Minibinder mutants against KhpA

The target was the RNA-binding protein KhpA from Bdellovibrio.

Target sequence: MESGGFVDDRMRLAQLLKNIVQEMTSCPGEVEVTFQSGEKTTVYHITVPEGFRGKLIGAQGRNITALRGIIGAMAGNHGFRAVIELVA

Starting minibinder: MSEELEKYLSSLDEEEREEMLESLEIMRRGLRVAFRYLRREEGIKLTIEEVAKVFSRMLGLDPAQAKALTSFLREEVEEEEEEEEEEEEEQ

Predicted structure:
């Protein structure tokens, strides 16, 4: 496994994020996660099917805020910063 | 759920408590998935303490309540591992 070292961690986090969001929303459709990597910061864009944004965000943004904290901790453990953006 | 966490939740009005419980349950489900992945992936790590810190901030918990939450989350992760292993063996 010589390819993708640092990139593999960011890609693996994107896949994990997708699965977490699918479970959080109980979404029947497909969740999409894309990302853009800088030197230290990777921005993840989450797309969920129509009608599921509220469950992901939670009252007063509690759910998405907690998700940001958890994903940020994971990224930090691997030497990069993760930013989560929810796409309409 | 510990007595300190139940006490905190009981201090909220009914609507606030329902919203907090729903958010906690939704996040618990997501975390079960996250820890399942981490056991199978060697490259990404997350500790129970890091998760407990995030949830404690979300819920506005004091240190004693946060410690109780840490213990609760650790038990949940251990329970998930045992259930998963049993299911795989039965196949």
């Amino acid at each position: 496994m010589e390819s993708g070292g640092f990139v593999d961690d960011r890609m693996r986090l994107a896949q994990l994020l997708k699965n977490i969001v699918q479970e959080m929303t109980s979404c029947p459709g497909e969740v999409e996660v894309t990302f853009q990597s800088g030197e230290k910061t990777t921005v993840y864009h989450i797309t969920v099917p129509e009608g599921f944004r509220g469950k992901l965000i939670g009252a007063q943004g509690r759910n998405i805020t907690a998700l940001r904290g958890i994903i940020g901790a994971m990224a930090g453990n691997h030497g990069f910063r993760a930013v989560i953006e929810l796409v309409a | 759920m510990s007595e300190e966490l139940e006490k905190y939740l009981s201090s909220l009005d009914e609507e606030e408590r329902e919203e907090m419980l729903e958010s906690l349950e939704i996040m618990r489900r997501g975390l079960r998935v996250a820890f399942r992945y981490l056991r199978r992936e060697e490259g990404i790590k997350l500790t129970i303490e890091e998760v407990a810190k995030v949830f404690s901030r979300m819920l506005g918990l004091d240190p004693a309540q946060a410690k109780a939450l840490t213990s609760f989350l650790r038990e949940e992760v251990e329970e998930e591992e045992e259930e998963e292993e049993e299911e795989e063996e039965e196949q």

All structures and outcomes here came from computed models of the complex, not from measurements.

Mutant 1 made two swaps in the binder, Arg29→Gln in helix 2 and Val54→Ala in helix 3. The starting design could not be placed reliably on KhpA, so its residues had no assignable contacts. The mutant underperformed it in silico and was also unplaced, leaving the cause unknown.

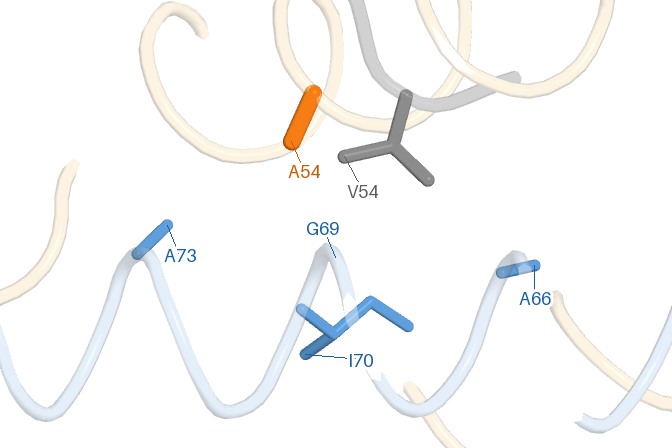
Val54→Ala, with the old side chain gray, the new one orange and target Ala66, Gly69, Ile70 and Ala73 blue. Throughout, dashed lines are the polar contacts of just the one model drawn; the text counts only contacts that most of the models share.

Mutant 2 added positive charge to the starting design through Ala34→Arg in helix 2 and Glu41→Arg in a loop. It underperformed, with no trustworthy binding geometry to explain why.

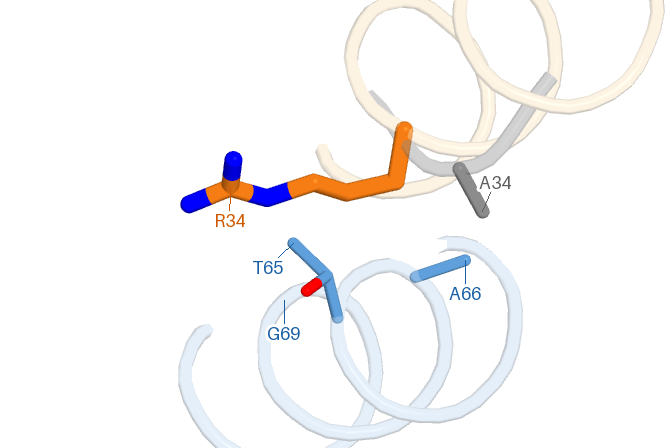
Ala34→Arg with target Thr65, Ala66 and Gly69, the old binder overlaid on the new pose.

Mutant 3 put two aromatics on helix 2, Ile26→Trp and Val33→Tyr. The starting design outperformed it, and where the rings would sit remained uncertain.

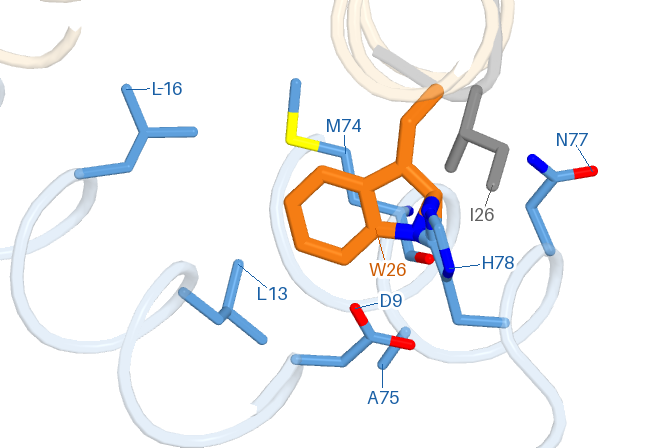
Ile26→Trp with target residues including Leu13, Leu16 and Met74, the old binder overlaid on the new pose.

Mutant 4 reversed a charge on helix 2 with Glu19→Arg. It underperformed in silico and yielded no dependable contacts.

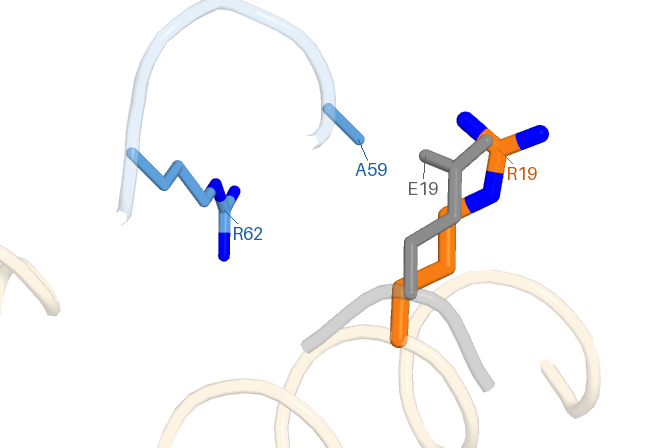
Glu19→Arg with target Ala59 and Arg62.

Mutant 5 made helix 2 more polar with Met27→Gln. It roughly matched the starting design, still lacked a settled position, and was not kept.

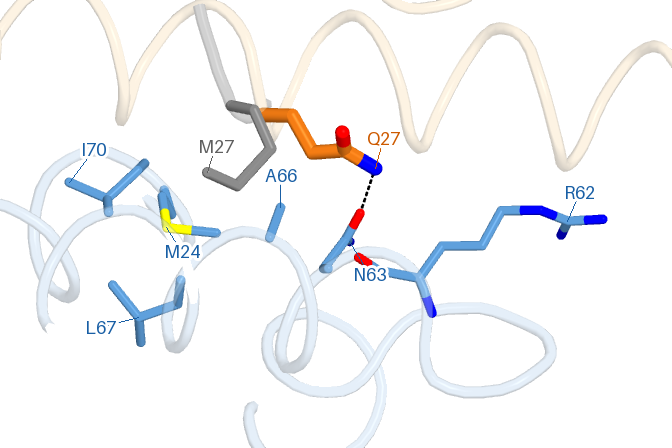
Met27→Gln with target residues including Met24, Arg62 and Ala66.

Mutant 6 lengthened a helix 3 side chain by one carbon, Val54→Ile. Performance was about unchanged. Although Ile54 could be placed against target Gly69 and Ile70, the starting design remained the current lead.

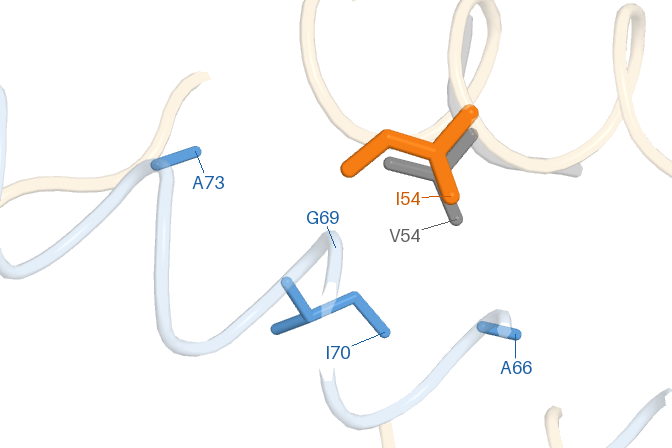
Val54→Ile with target Ala66, Gly69, Ile70 and Ala73.

Mutant 7 paired Met27→Glu with Ala34→Val in helix 2. The pair underperformed, and without a credible docking arrangement neither swap could be singled out.

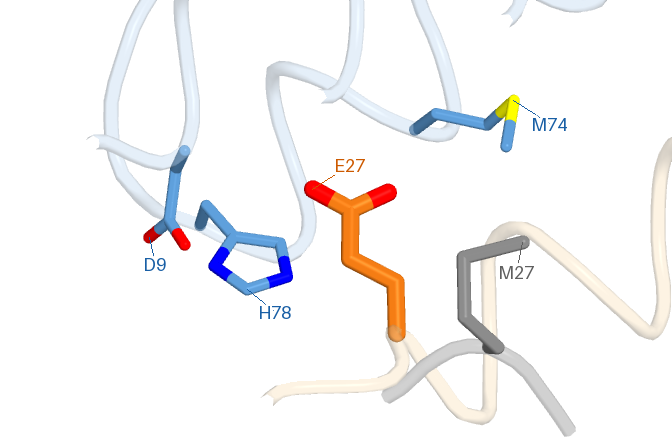
Met27→Glu with target Asp9, Met74 and His78, the old binder overlaid on the new pose.

Mutant 8 carried Ala34→Ile alone, replacing a methyl group with no known partners. It outperformed the starting design in silico and became the current lead. Ile34 nestled against target Ile20, Ile70 and Met74, suggesting that a larger nonpolar side chain anchored helix 2 on this hydrophobic patch. Arginine may have been too polar and valine too short, though each had come with a second swap.

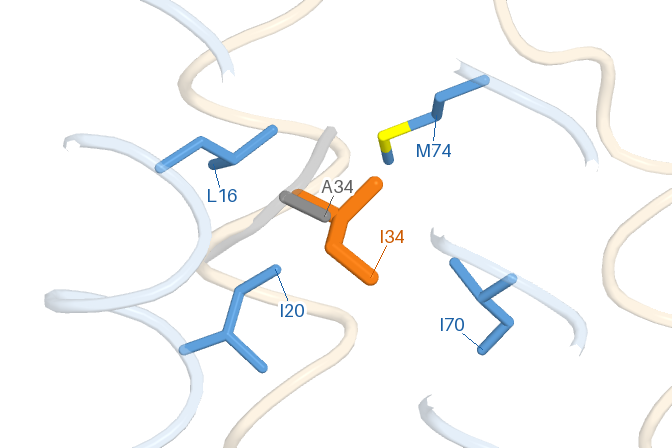
Ala34→Ile with target Leu16, Ile20, Ile70 and Met74.

Mutant 9 added Glu50→Tyr and Val54→Ile, both in helix 3, to the Ile34 design. Glu50 had hydrogen-bonded to target Asn77, and Val54 had rested on target Ala66, Gly69 and Ile70. The mutant underperformed by a wide margin and lost its defined placement. Removing the glutamate's hydrogen bond was a plausible cause, but Val54→Ile had been neutral only in the starting design and could not be cleared.

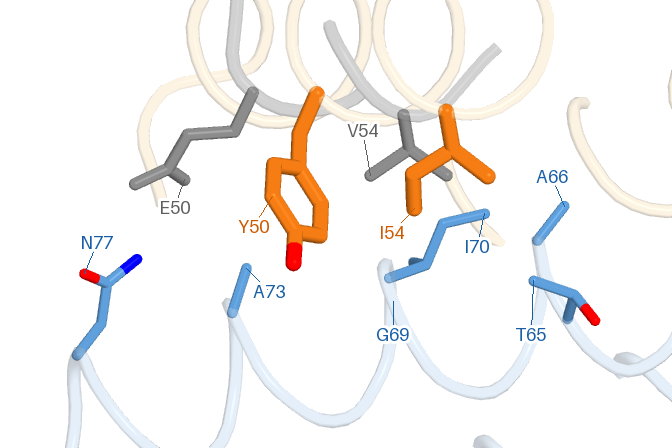
Val54→Ile and Glu50→Tyr with target residues including Gly69, Ile70 and Asn77.

Mutant 10 was Gly30→Tyr in helix 2, where the glycine had just grazed target Ile20 and Met24. The current lead far outperformed it. No reliable complex emerged, probably because the helix lay too close to the target to admit a ring.

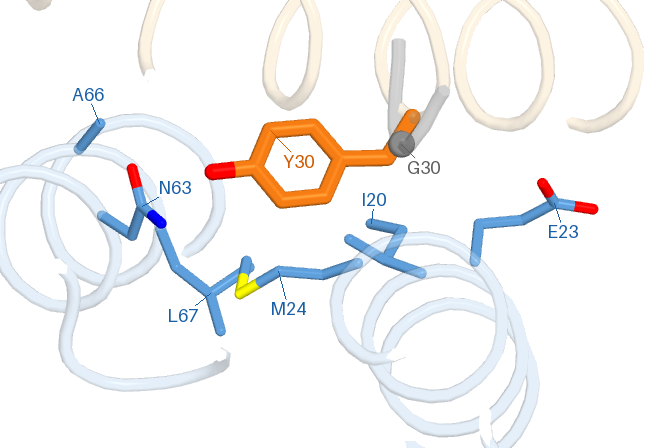
Gly30→Tyr with target residues including Ile20, Glu23 and Met24.

Mutant 11 combined Glu19→Leu in helix 2 with Glu50→Arg in helix 3. Glu19 had touched target Ala59, and Glu50 had supplied the hydrogen bond to target Asn77. This combination underperformed, and its position on KhpA became uncertain. Both glutamates had been replaced in earlier underperforming mutants, so either loss might have mattered.

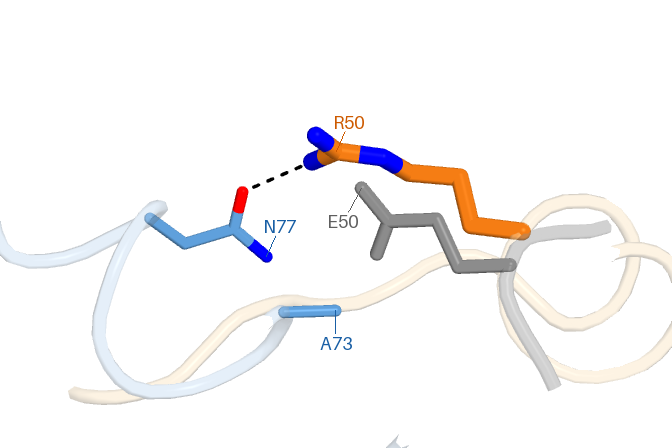
Glu50→Arg with target Ala73 and Asn77.

Mutant 12 introduced Ile44→Phe in strand 1 and Met58→Phe in helix 3. Ile44 had contacted target Arg12, Leu16 and Met74, while Met58 had lain against target Arg62 and Ala66. It outperformed the current lead in silico, and both swaps were carried forward. Phe44 reached target Asp9, Arg12, Leu13, Met74, His78 and Phe80, and Phe58 sat on target Thr65 and Ala66. Binder Leu59 picked up target Arg62, whereas binder Tyr37, Lys45 and Phe55 lost their links to target Asn19, His78 and Ala66, respectively. The ring at 44 may have filled its partly aromatic pocket more fully, although neither swap was tried alone.

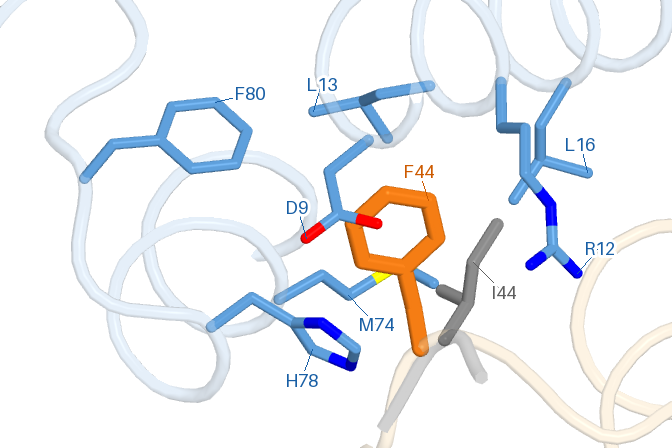
Ile44→Phe with target residues including Leu13, Met74, His78 and Phe80.

Mutant 13 was Gly30→Glu, at the helix 2 position that still brushed target Ile20 and Met24. It underperformed severely and could no longer be docked with confidence. Crowding was the likely problem, as with tyrosine, perhaps compounded by burying a charge against nonpolar residues.

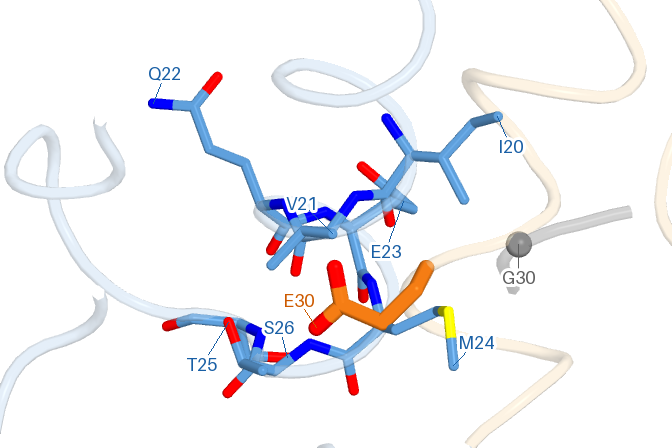
Gly30→Glu with target residues including Ile20, Glu23 and Met24, the mutant overlaid on the earlier pose.

Mutant 14 made the swap Leu46→Met in strand 1, where leucine had leaned on target Met74. In silico it greatly underperformed the current lead. Yet Met46 touched target Ile70, Ala73 and Met74, and binder Lys45 regained a backbone hydrogen bond to target His78. The contacts did not explain the drop.

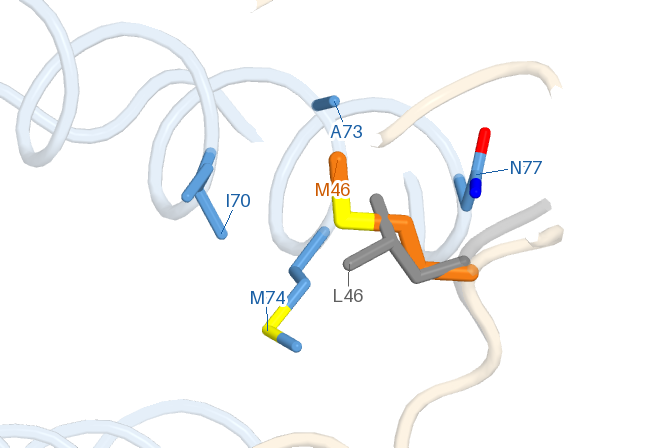
Leu46→Met with target Ile70, Ala73, Met74 and Asn77.

Mutant 15 joined Gly30→Pro with Val33→Ile in helix 2. Gly30 had skimmed target Ile20 and Met24, and Val33 had met target Asn19, Ile20 and Glu23. The mutant underperformed heavily. The binder shifted, putting Pro30 on target Asn63 and Ile33 on target Ile20, Glu23 and Met24. Binder Arg36 gained a salt bridge to target Glu23, and binder Tyr37 reached target Asn19 and Ile20. However, binder Ser23 lost its hydrogen bond to target Asn63, and binder Ile26 and Arg29 came away from target Met24 and Glu23. Proline, which lacks a backbone amide hydrogen, may have distorted the helix or crowded the interface, but its effect was not isolated.

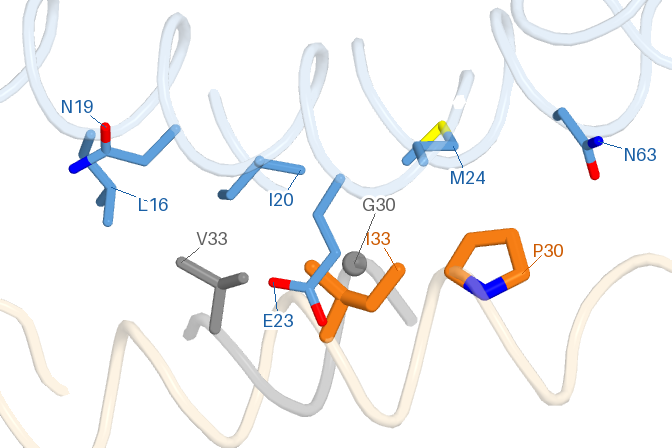
Val33→Ile and Gly30→Pro with target residues including Ile20, Glu23, Met24 and Asn63.

Mutant 16 carried Leu46→Thr in strand 1 and Val54→Trp in helix 3. The leucine had touched target Met74, and the valine target Ala66, Gly69 and Ile70. The current lead outperformed it by a large margin, and the mutant's placement was unresolved. Tryptophan may have been too bulky between closely packed helices, while threonine offered less nonpolar surface.

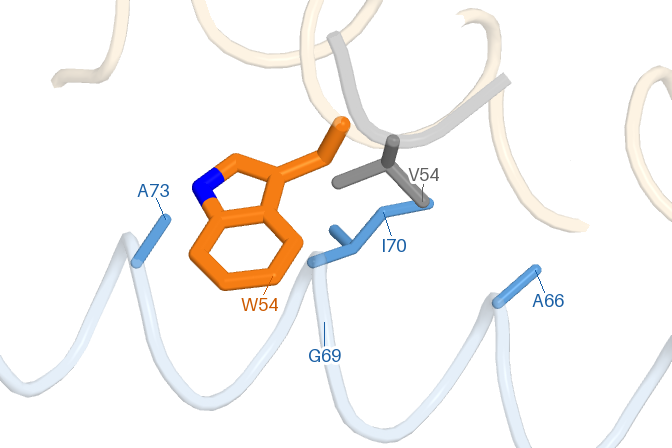
Val54→Trp with target Ala66, Gly69, Ile70 and Ala73.

Mutant 17 combined Gly43→Glu in the loop before strand 1 with Phe58→Thr in helix 3. Gly43 had made a backbone hydrogen bond to target His78, and Phe58 had covered target Thr65 and Ala66. It far outperformed the current lead in silico and replaced it. Glu43 kept the backbone bond, lay against target Arg12 and His78, and formed a salt bridge with Arg12, despite the like charge of target Asp9 nearby. Thr58 touched target Arg62, Thr65 and Ala66. Binder Met27, Tyr37 and Leu46 also gained contacts with target Arg62, Met74 and Ile70, respectively. The salt bridge, closer seating allowed by a smaller residue at 58, or both could have produced the gain.

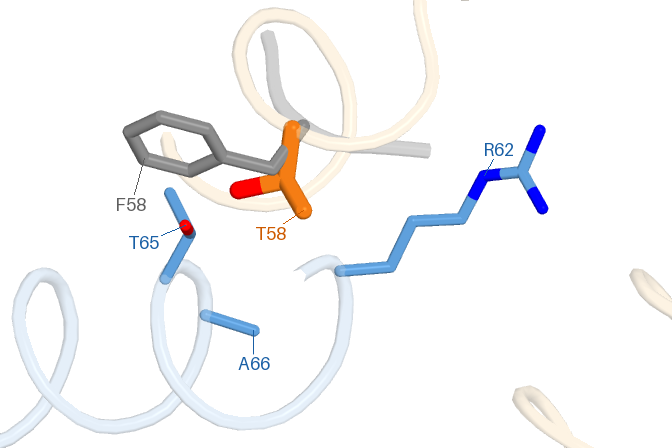
Phe58→Thr with target Arg62, Thr65 and Ala66.

Mutant 17 was the best design overall, carrying Ala34→Ile, Gly43→Glu, Ile44→Phe and Met58→Thr relative to the start. It far outperformed the starting design in silico and had a confidently predicted interface.

Final sequence: MSEELEKYLSSLDEEEREEMLESLEIMRRGLRVIFRYLRREEEFKLTIEEVAKVFSRTLGLDPAQAKALTSFLREEVEEEEEEEEEEEEEQ

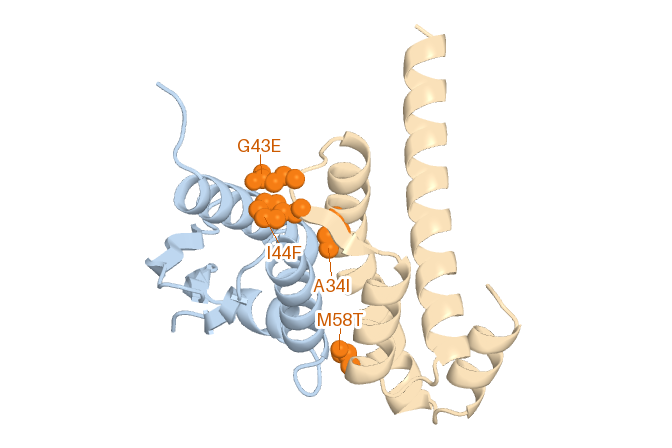
The whole final complex, with the target pale blue, the binder pale orange and side chains that differ from the start as orange spheres.

The predictions favored a binder that covered the nonpolar face of KhpA around Ile20, Ile70 and Met74, using isoleucine at binder position 34 supported by Tyr37, Leu46, Val51 and a compact Val54. At one end, they favored an aromatic ring at 44 near target Leu13, His78 and Phe80, beside an acidic residue at 43 paired with target Arg12. At the other, a small threonine at 58 suited target Arg62, Thr65 and Ala66. The evidence for 43, 44 and 58 came only from paired swaps. Polar links completed the modelled interface, with binder Ser23, Arg32 and Glu50 meeting target Asn63, Glu23 and Asn77, respectively.

The predictions also favored keeping glycine at binder position 30, where every mutant fared far worse, and leucine over methionine at 46. They disfavored designs that replaced binder Glu19 or Glu50 or put tryptophan at 54, though most of those carried a second swap. Extra contacts alone did not ensure better predicted binding.